Substitutions in a nanobody designed against an HxlR family regulator

The starting design is a 114-residue nanobody modeled against helices and loops of an HxlR family transcriptional regulator from Actinomycetes. All structures and binding effects here are computed, and none has been tested experimentally.

Target sequence: MSNFDVFLSDCPARTTLGLIGNTWVAVVLVALGEQPRRYTALQARIGGISKKMLTQTLRDLERHGLVARPADHRYHLTELGRSLLDPIGALVRWAEEHTDELLDAQSVAR

Starting nanobody: QVQLQESGGGLVQAGGSLRLSCAASGSDFSDASMGWYRQAPGKQREFVAISFKGDLDYAGSVKGRFTISRDNAKNTVYLQMNSLEPEDTAVYYCNVFDKFRNYWGQGTQVTVSA

This is the structural model for those sequences.
């Protein structure tokens, strides 16, 4: 097993962390975790995403091998993309569980 | 605690049929995404079929031959596989995605002989 060190400036794992730290990446992956979706269905599922941002996000996910679109025009998760749902799901759940606490902290920090 | 129990795999001649079952326990999965993936030797695990809130979807290679169904009262998803071909040989995995949690079964072997 290769030793990747996230504390090194050239660590390849930092690219993955940067990718999954993007909100639109996370919500697109979760939406495709529910089922394959055509572009318009995906936009409708994700409140507030623009066509420009959805298109960019899908291109990034395809480039990284996380999402594919077969001939039937439905985007779906690859095996690698689906494996990413576990860490993303944990982050989403943590965020939802602690939203009130985080908002309170922001109100006090002035 | 969530458990997924797959059954129904085995050895079958080309042209034959098998029916896979995946019984889920530990939660009510009526609103969950439930489906099937498969992994052939030397290949990546690939999508086969999925059921989500009445919507069904299939990989192109199995469309028309495989049928996914579910029984929410039994918390169970099925895969009816007809007209099996040697290239359908793989370990078949049950997948459930619910409330941002991703669950996998342990897999059941399907082998299709020429």
């Amino acid at each position: 097993m290769s030793n990747f060190d996230v504390f090194l400036s050239d660590c390849p794992a930092r690219t993955t962390l940067g990718l999954i730290g993007n909100t639109w990446v996370a919500v697109v992956l979760v939406a495709l975790g529910e089922q394959p979706r055509r572009y318009t269905a995906l936009q409708a599922r994700i409140g507030g995403i623009s066509k420009k941002m959805l298109t960019q996000t899908l291109r990034d996910l395809e480039r990284h091998g996380l999402v594919a679109r077969p001939a039937d025009h439905r985007y779906h998760l690859t095996e690698l993309g689906r494996s990413l749902l576990d860490p993303i799901g944990a982050l989403v759940r943590w965020a939802e569980e602690h939203t009130d606490e985080l908002l309170d902290a922001q109100s006090v920090a002035r | 605690q969530v458990q997924l129990q797959e059954s129904g795999g085995g050895l079958v001649q080309a042209g034959g049929s098998l029916r896979l079952s995946c019984a889920a326990s530990g939660s009510d999965f009526s609103d969950a995404s439930m489906g099937w993936y498969r992994q052939a030797p030397g290949k990546q695990r690939e999508f086969v079929a999925i059921s989500f809130k009445g919507d069904l979807d299939y990989a192109g290679s199995v469309k028309g031959r495989f049928t996914i169904s579910r029984d929410n009262a039994k918390n169970t998803v099925y895969l009816q596989m007809n007209s099996l071909e040697p290239e359908d040989t793989a370990v078949y995995y049950c997948n459930v995605f619910d409330k941002f949690r991703n669950y996998w079964g342990q897999g059941t072997q399907v082998t299709v002989s020429a």

Numbering runs sequentially along each chain, without an antibody scheme. In the binder's CDR3, Phe97 rests against target Val30, Gly33, Glu34 and Leu85, while Phe100 covers target Val30, Gly89 and Val92. Binder Tyr37, Asn95 and Asn102 hydrogen-bond to target Arg82, and CDR2 lies along target Glu34, Gln35 and Pro36. Each step makes substitutions in the parent, the best binder so far.

1. Q: What is your call on Phe97 to Tyr with Asn102 to Tyr: keep, cut, or indifferent? A: Cut; predicted binding worsens. Tyr102 lies against target Arg82 without the asparagine's hydrogen bond, and binder Tyr37 and Asn95 lose their bonds to it too. That disruption may outweigh a new backbone bond to target Asp86, though Tyr97 also loses touch with target Val30.

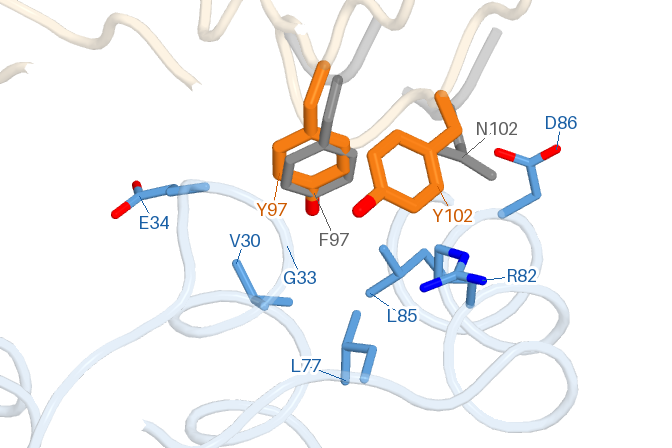
Phe97 to Tyr and Asn102 to Tyr near target Val30, Arg82 and Leu85, with old side chains gray, new ones orange and target residues blue. Only one of the repeated predictions is pictured each time, with dashes for its possible hydrogen bonds; the discussion ignores those that don't recur across predictions.

2. Q: Does Phe52 to Tyr with Phe97 to Tyr weaken the interaction? A: No, the modeled interaction is essentially unaffected, and the parent stays. Tyr52 adds a hydrogen bond to target Glu34, while Tyr97 gives up target Val30 but holds its other neighbors. Both sites seem to tolerate a hydroxyl on the ring.

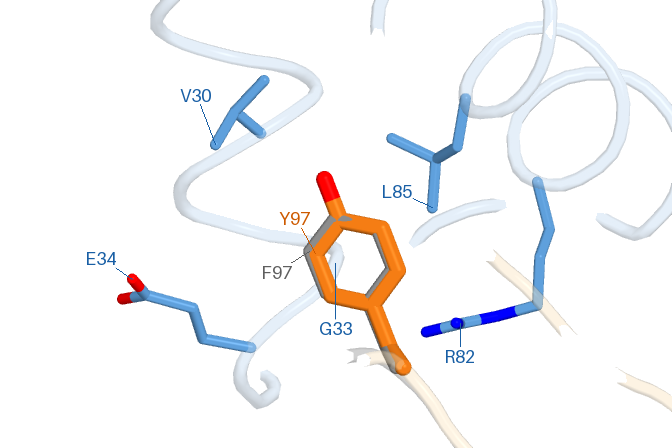
Phe97 to Tyr beside target Val30, Gly33, Glu34 and Leu85.

3. Q: How do you rate the effect of Arg101 to Asp with Asn102 to Tyr on affinity? A: Predicted affinity decreases, so both are dropped. Asp101 replaces a like-charge encounter with target Arg93 by a salt bridge, but binder positions 95 and 102 lose their hydrogen bonds to target Arg82. Together with step 1, this suggests that a bulky ring at 102 disturbs that network.

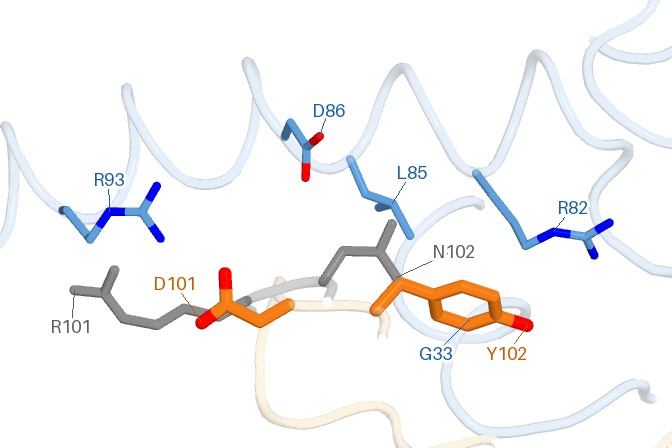
Arg101 to Asp and Asn102 to Tyr with target Gly33, Arg82 and Arg93.

4. Q: Does a variant with Asn95 to Gln and Phe100 to Leu bind less or more avidly than the parent? A: About equally avidly, by prediction, so the parent stands. Leu100 reaches the same hydrophobic patch as the ring it replaces. Gln95 loses the hydrogen bond to target Arg82, perhaps offset by a new one from binder Asn102 to that arginine's backbone.

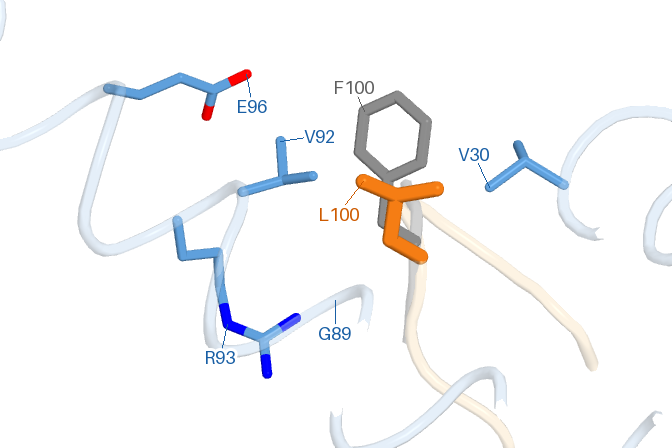
Phe100 to Leu beside target Val30, Gly89 and Val92.

5. Q: Does Phe52 to His with Lys99 to Leu weaken or strengthen the association? A: It greatly weakens the predicted association and is discarded. In the parent, Phe52 leans on target Glu34 and Gln35, while Lys99 only grazes target Arg93. The variant cannot be placed reliably, so contacts cannot show which substitution is responsible.

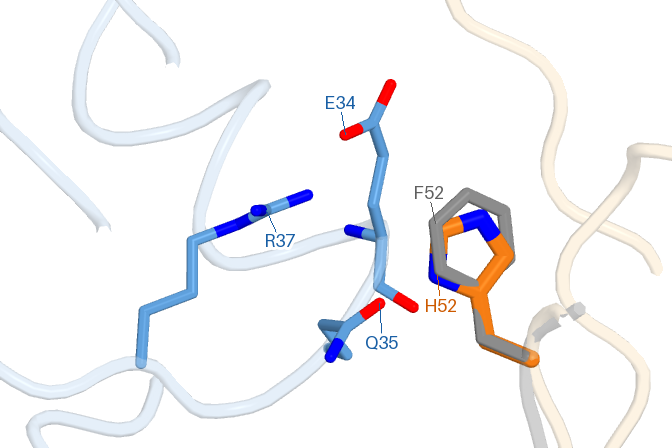
Phe52 to His near target Glu34, Gln35 and Arg37.

6. Q: How would Phe97 to Tyr with Phe100 to Leu change engagement with the target? A: Computed engagement is about unchanged, and neither is adopted. Tyr97 holds target Gly33 and Leu85, and Leu100 holds target Val30 and Val92. Some packing is lost, but new backbone hydrogen bonds to target Asp86 and Arg93 may compensate.

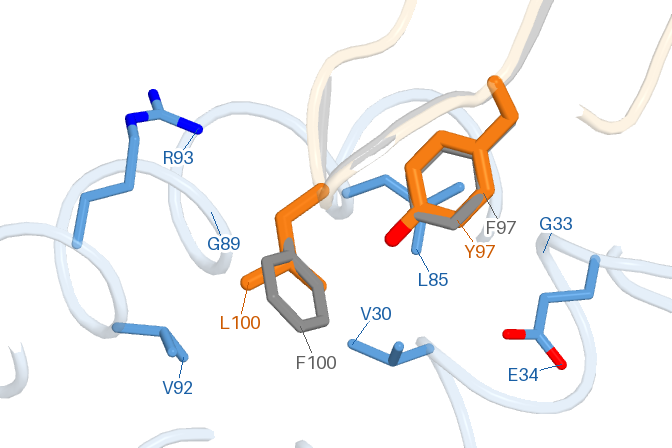
Phe97 to Tyr and Phe100 to Leu among target Val30, Gly33, Leu85 and Val92.

7. Q: Keep, cut, or indifferent for Phe97 to Asn with Asn102 to Arg? A: Cut; predicted binding worsens sharply, and no dependable pose emerges. Plausibly, a small polar side chain cannot replace the ring against target Val30 and Leu85, and Arg102 is repelled by target Arg82. This step cannot separate the two.

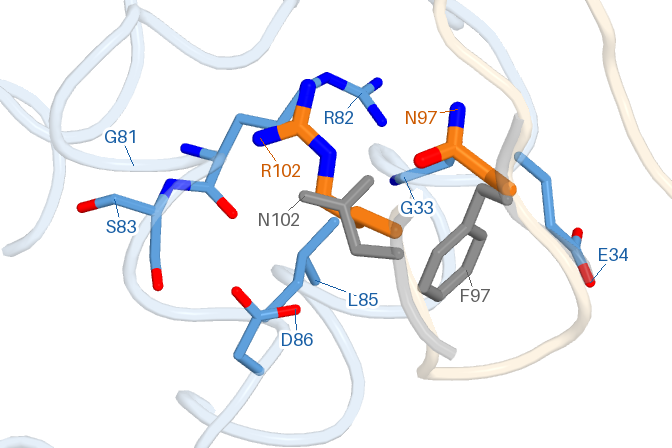
Phe97 to Asn and Asn102 to Arg, overlaid on the parent's pose, near target Gly33, Arg82 and Leu85.

8. Q: Does Phe97 to Arg alone weaken the interaction? A: Yes, the predicted interaction weakens greatly, and the substitution is rejected. The model finds no convincing placement, and here position 97 alone is responsible. A flexible, charged side chain probably suits the largely nonpolar surface at target Val30, Gly33 and Leu85 much less than a flat ring does.

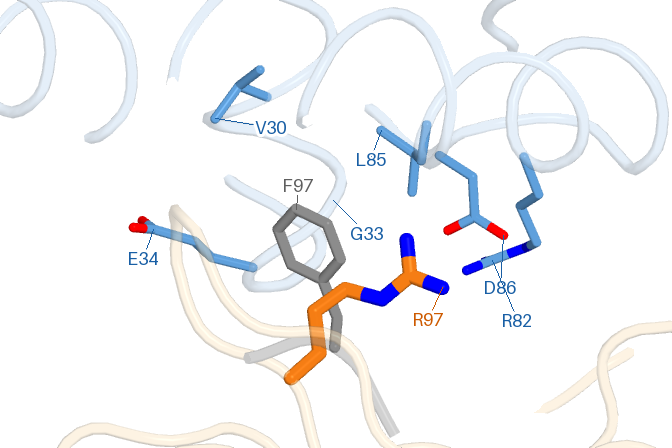
Phe97 to Arg with target Val30, Gly33, Arg82 and Leu85.

9. Q: What effect does Ile50 to Ser with Arg101 to His have on affinity? A: Expected affinity decreases, so the parent remains. His101 gains a hydrogen bond to target Arg93, but Ser50 only brushes target Pro36, where isoleucine sits snugly, and binder Phe100 loses target Gly89. Lost packing may be the cost, though neither substitution is isolated.

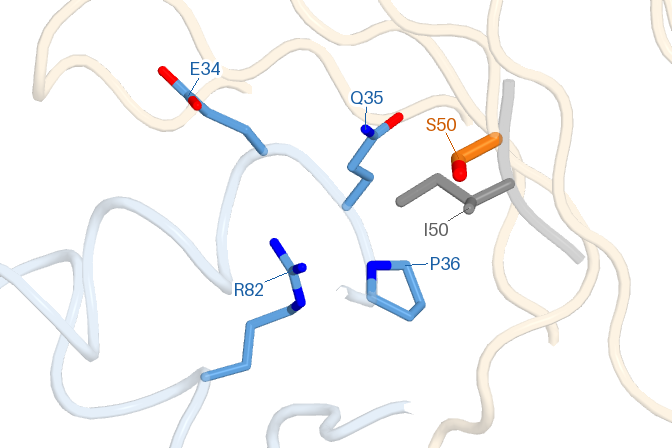
Ile50 to Ser near target Glu34, Gln35 and Pro36.

10. Q: Would Phe97 to Gln with Arg101 to Phe make the nanobody bind less or more avidly? A: Less avidly in the model, and the pair is set aside. Phe101 spreads over target Gly89, Val92, Arg93 and Glu96, but Gln97 retains only target Gly33. Added packing elsewhere apparently fails to make up for the missing ring at 97.

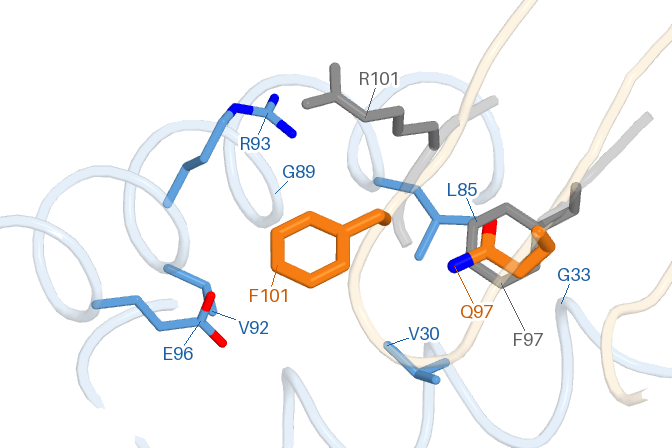
Phe97 to Gln and Arg101 to Phe with target Gly33, Leu85, Val92 and Arg93.

11. Q: Does Asn102 to Asp weaken or strengthen the association? A: It strengthens the predicted association, and this variant becomes the parent. The hydrogen bond to target Arg82 becomes a salt bridge, contact with target Leu85 persists, and the binder backbone bonds to target Asp86. Aspartate is nearly the same shape as asparagine, so it likely adds a complementary charge without the crowding of tyrosine.

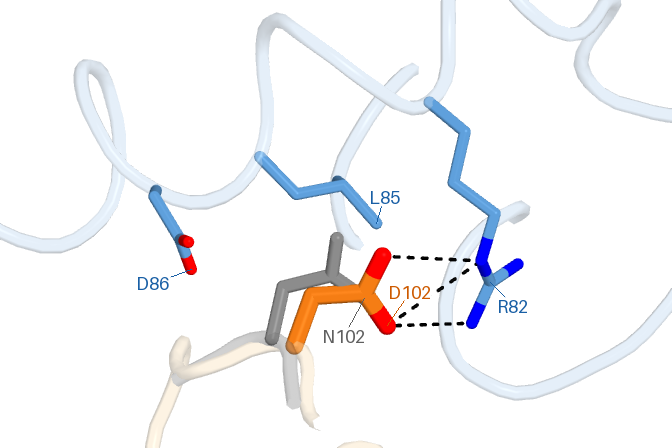
Asn102 to Asp beside target Arg82, Leu85 and Asp86.

12. Q: How would Phe100 to Val with Asp102 to Asn change engagement? A: Modeled engagement weakens, so the parent keeps Phe100 and Asp102. Val100, though smaller, touches the same target residues, whereas Asn102 loses the salt bridge and scarcely reaches target Arg82. Undoing step 11 probably explains the decline, but valine may contribute.

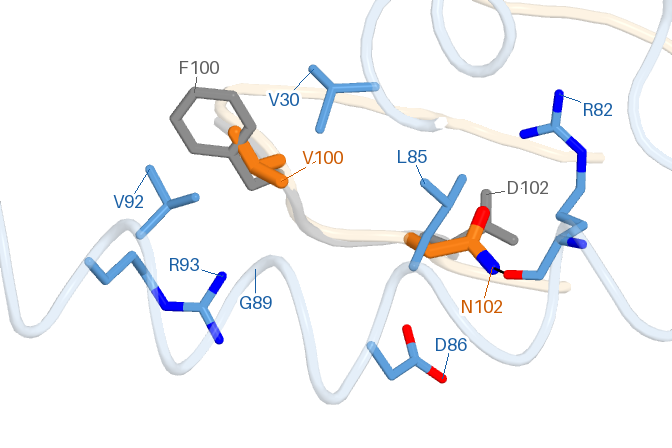
Phe100 to Val and Asp102 to Asn with target Val30, Arg82, Asp86 and Val92.

13. Q: What is your call on Asn95 to Asp: keep, cut, or indifferent? A: Indifferent; predicted binding is flat, and Asn95 stays. Another hydrogen bond to target Arg82 becomes a salt bridge. With binder Asp102 already paired to that arginine, a second acid may gain only enough to repay the cost of shedding its water.

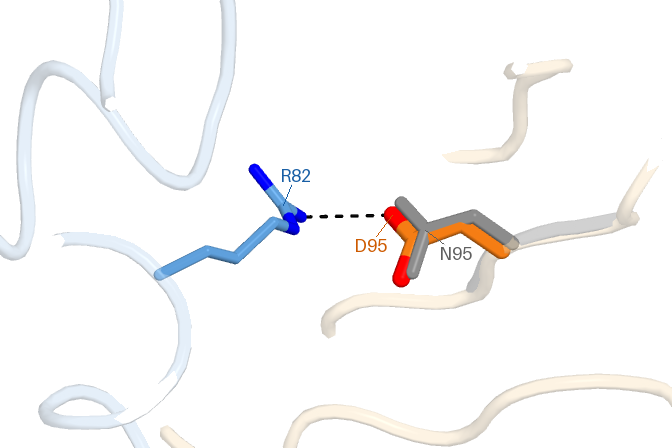
Asn95 to Asp beside target Arg82.

14. Q: Does Asp55 to Glu with Asp102 to Asn weaken the interaction? A: Yes, the computed interaction weakens, and the parent is retained. The longer Glu55 hydrogen-bonds to target Gln35, which aspartate only skims. However, Asn102 trades the salt bridge with target Arg82 for a hydrogen bond, again the likely source of the loss.

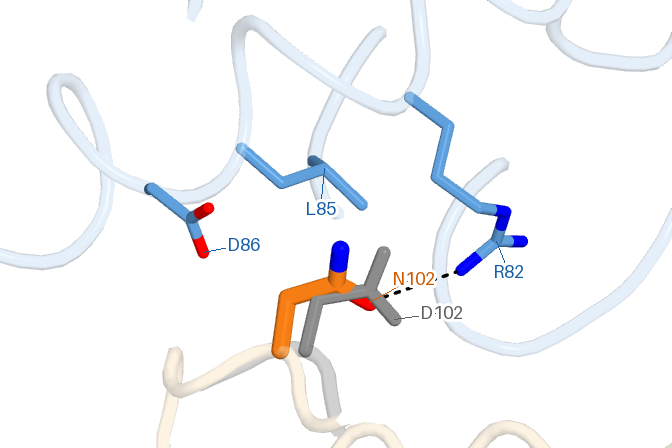
Asp102 to Asn near target Arg82, Leu85 and Asp86.

15. Q: How do you rate the effect of Asp55 to Gly on affinity? A: Predicted affinity falls steeply, so Asp55 stays. Its faint contact with target Gln35 disappears, which hardly explains so large a drop. Binder Ser33 and Phe52 also lose packing against target Glu34, and binder Phe97 against target Val30. Glycine may loosen CDR2 and shift how the nanobody sits.

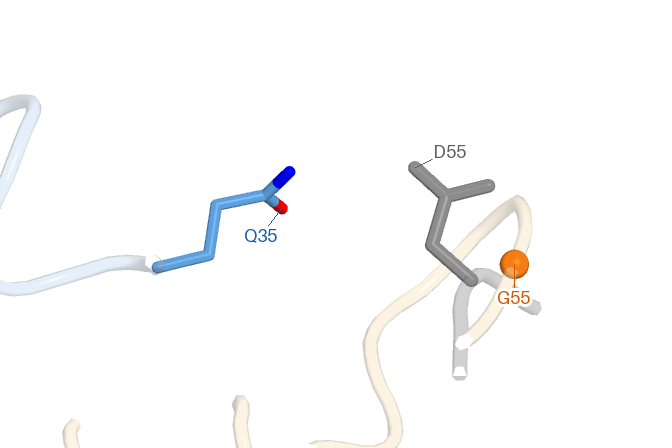
Asp55 to Gly near target Gln35.

16. Q: Does a variant with Asp57 to Thr and Phe97 to Tyr bind less or more avidly than the parent? A: More avidly, by prediction, and both pass into the new parent. Thr57 rests against target Arg74 in place of a salt bridge, and Tyr97 keeps target Gly33, Glu34 and Leu85 while releasing Val30. These contacts do not explain the gain, and neither substitution can claim it alone.

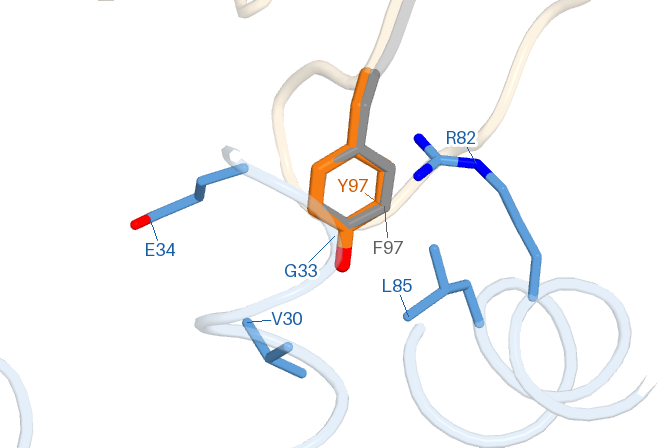
Phe97 to Tyr among target Val30, Gly33, Glu34 and Leu85.

17. Q: Does Ile50 to Thr with Phe100 to Tyr weaken or strengthen the association? A: It strengthens the modeled association, and both are kept. Tyr100 preserves the ring's contacts with target Val30, Gly89 and Val92 and adds packing and a hydrogen bond with target Glu96. Thr50 only grazes target Gln35, where isoleucine makes firmer contact. The new bond is a plausible reason for the gain, but the credit belongs to the pair.

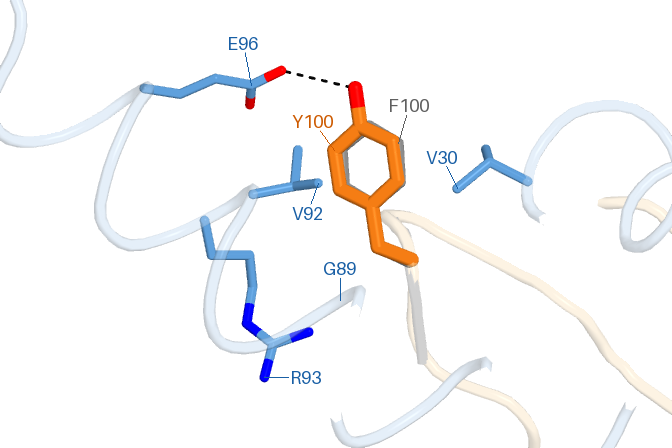
Phe100 to Tyr beside target Val30, Val92, Arg93 and Glu96.

The best design comes from step 17 and is predicted to bind far better than the start, with a confidently modeled interface. It carries Ile50 to Thr, Asp57 to Thr, Phe97 to Tyr, Phe100 to Tyr and Asn102 to Asp.

Final nanobody: QVQLQESGGGLVQAGGSLRLSCAASGSDFSDASMGWYRQAPGKQREFVATSFKGDLTYAGSVKGRFTISRDNAKNTVYLQMNSLEPEDTAVYYCNVYDKYRDYWGQGTQVTVSA

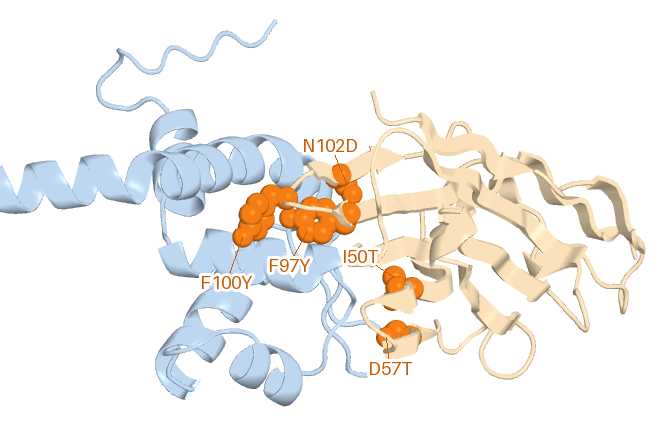
The whole final complex, with the target pale blue, the binder pale orange and side chains that differ from the start as orange spheres.

Against this target, the predictions favor a compact acid at binder position 102 to pair with target Arg82, supported by binder Tyr37, Asn95 and Trp104. They favor an aromatic ring at binder 97, over target Gly33 and Leu85. At binder 100 they favor a side chain that covers target Val30 and Val92: leucine appears tolerated, and tyrosine also hydrogen-bonds to target Glu96. In CDR2, the favored design retains Phe52 and Asp55 and has threonines at 50 and 57, whose individual worth is unknown.

The predictions argue against replacing the binder's ring at 97 with arginine or an amide, putting tyrosine or arginine at 102, or putting glycine at 55, although only Arg97 and Gly55 are tried alone. Nor do they reward every added salt bridge: the one with a clear predicted benefit joins binder Asp102 to target Arg82.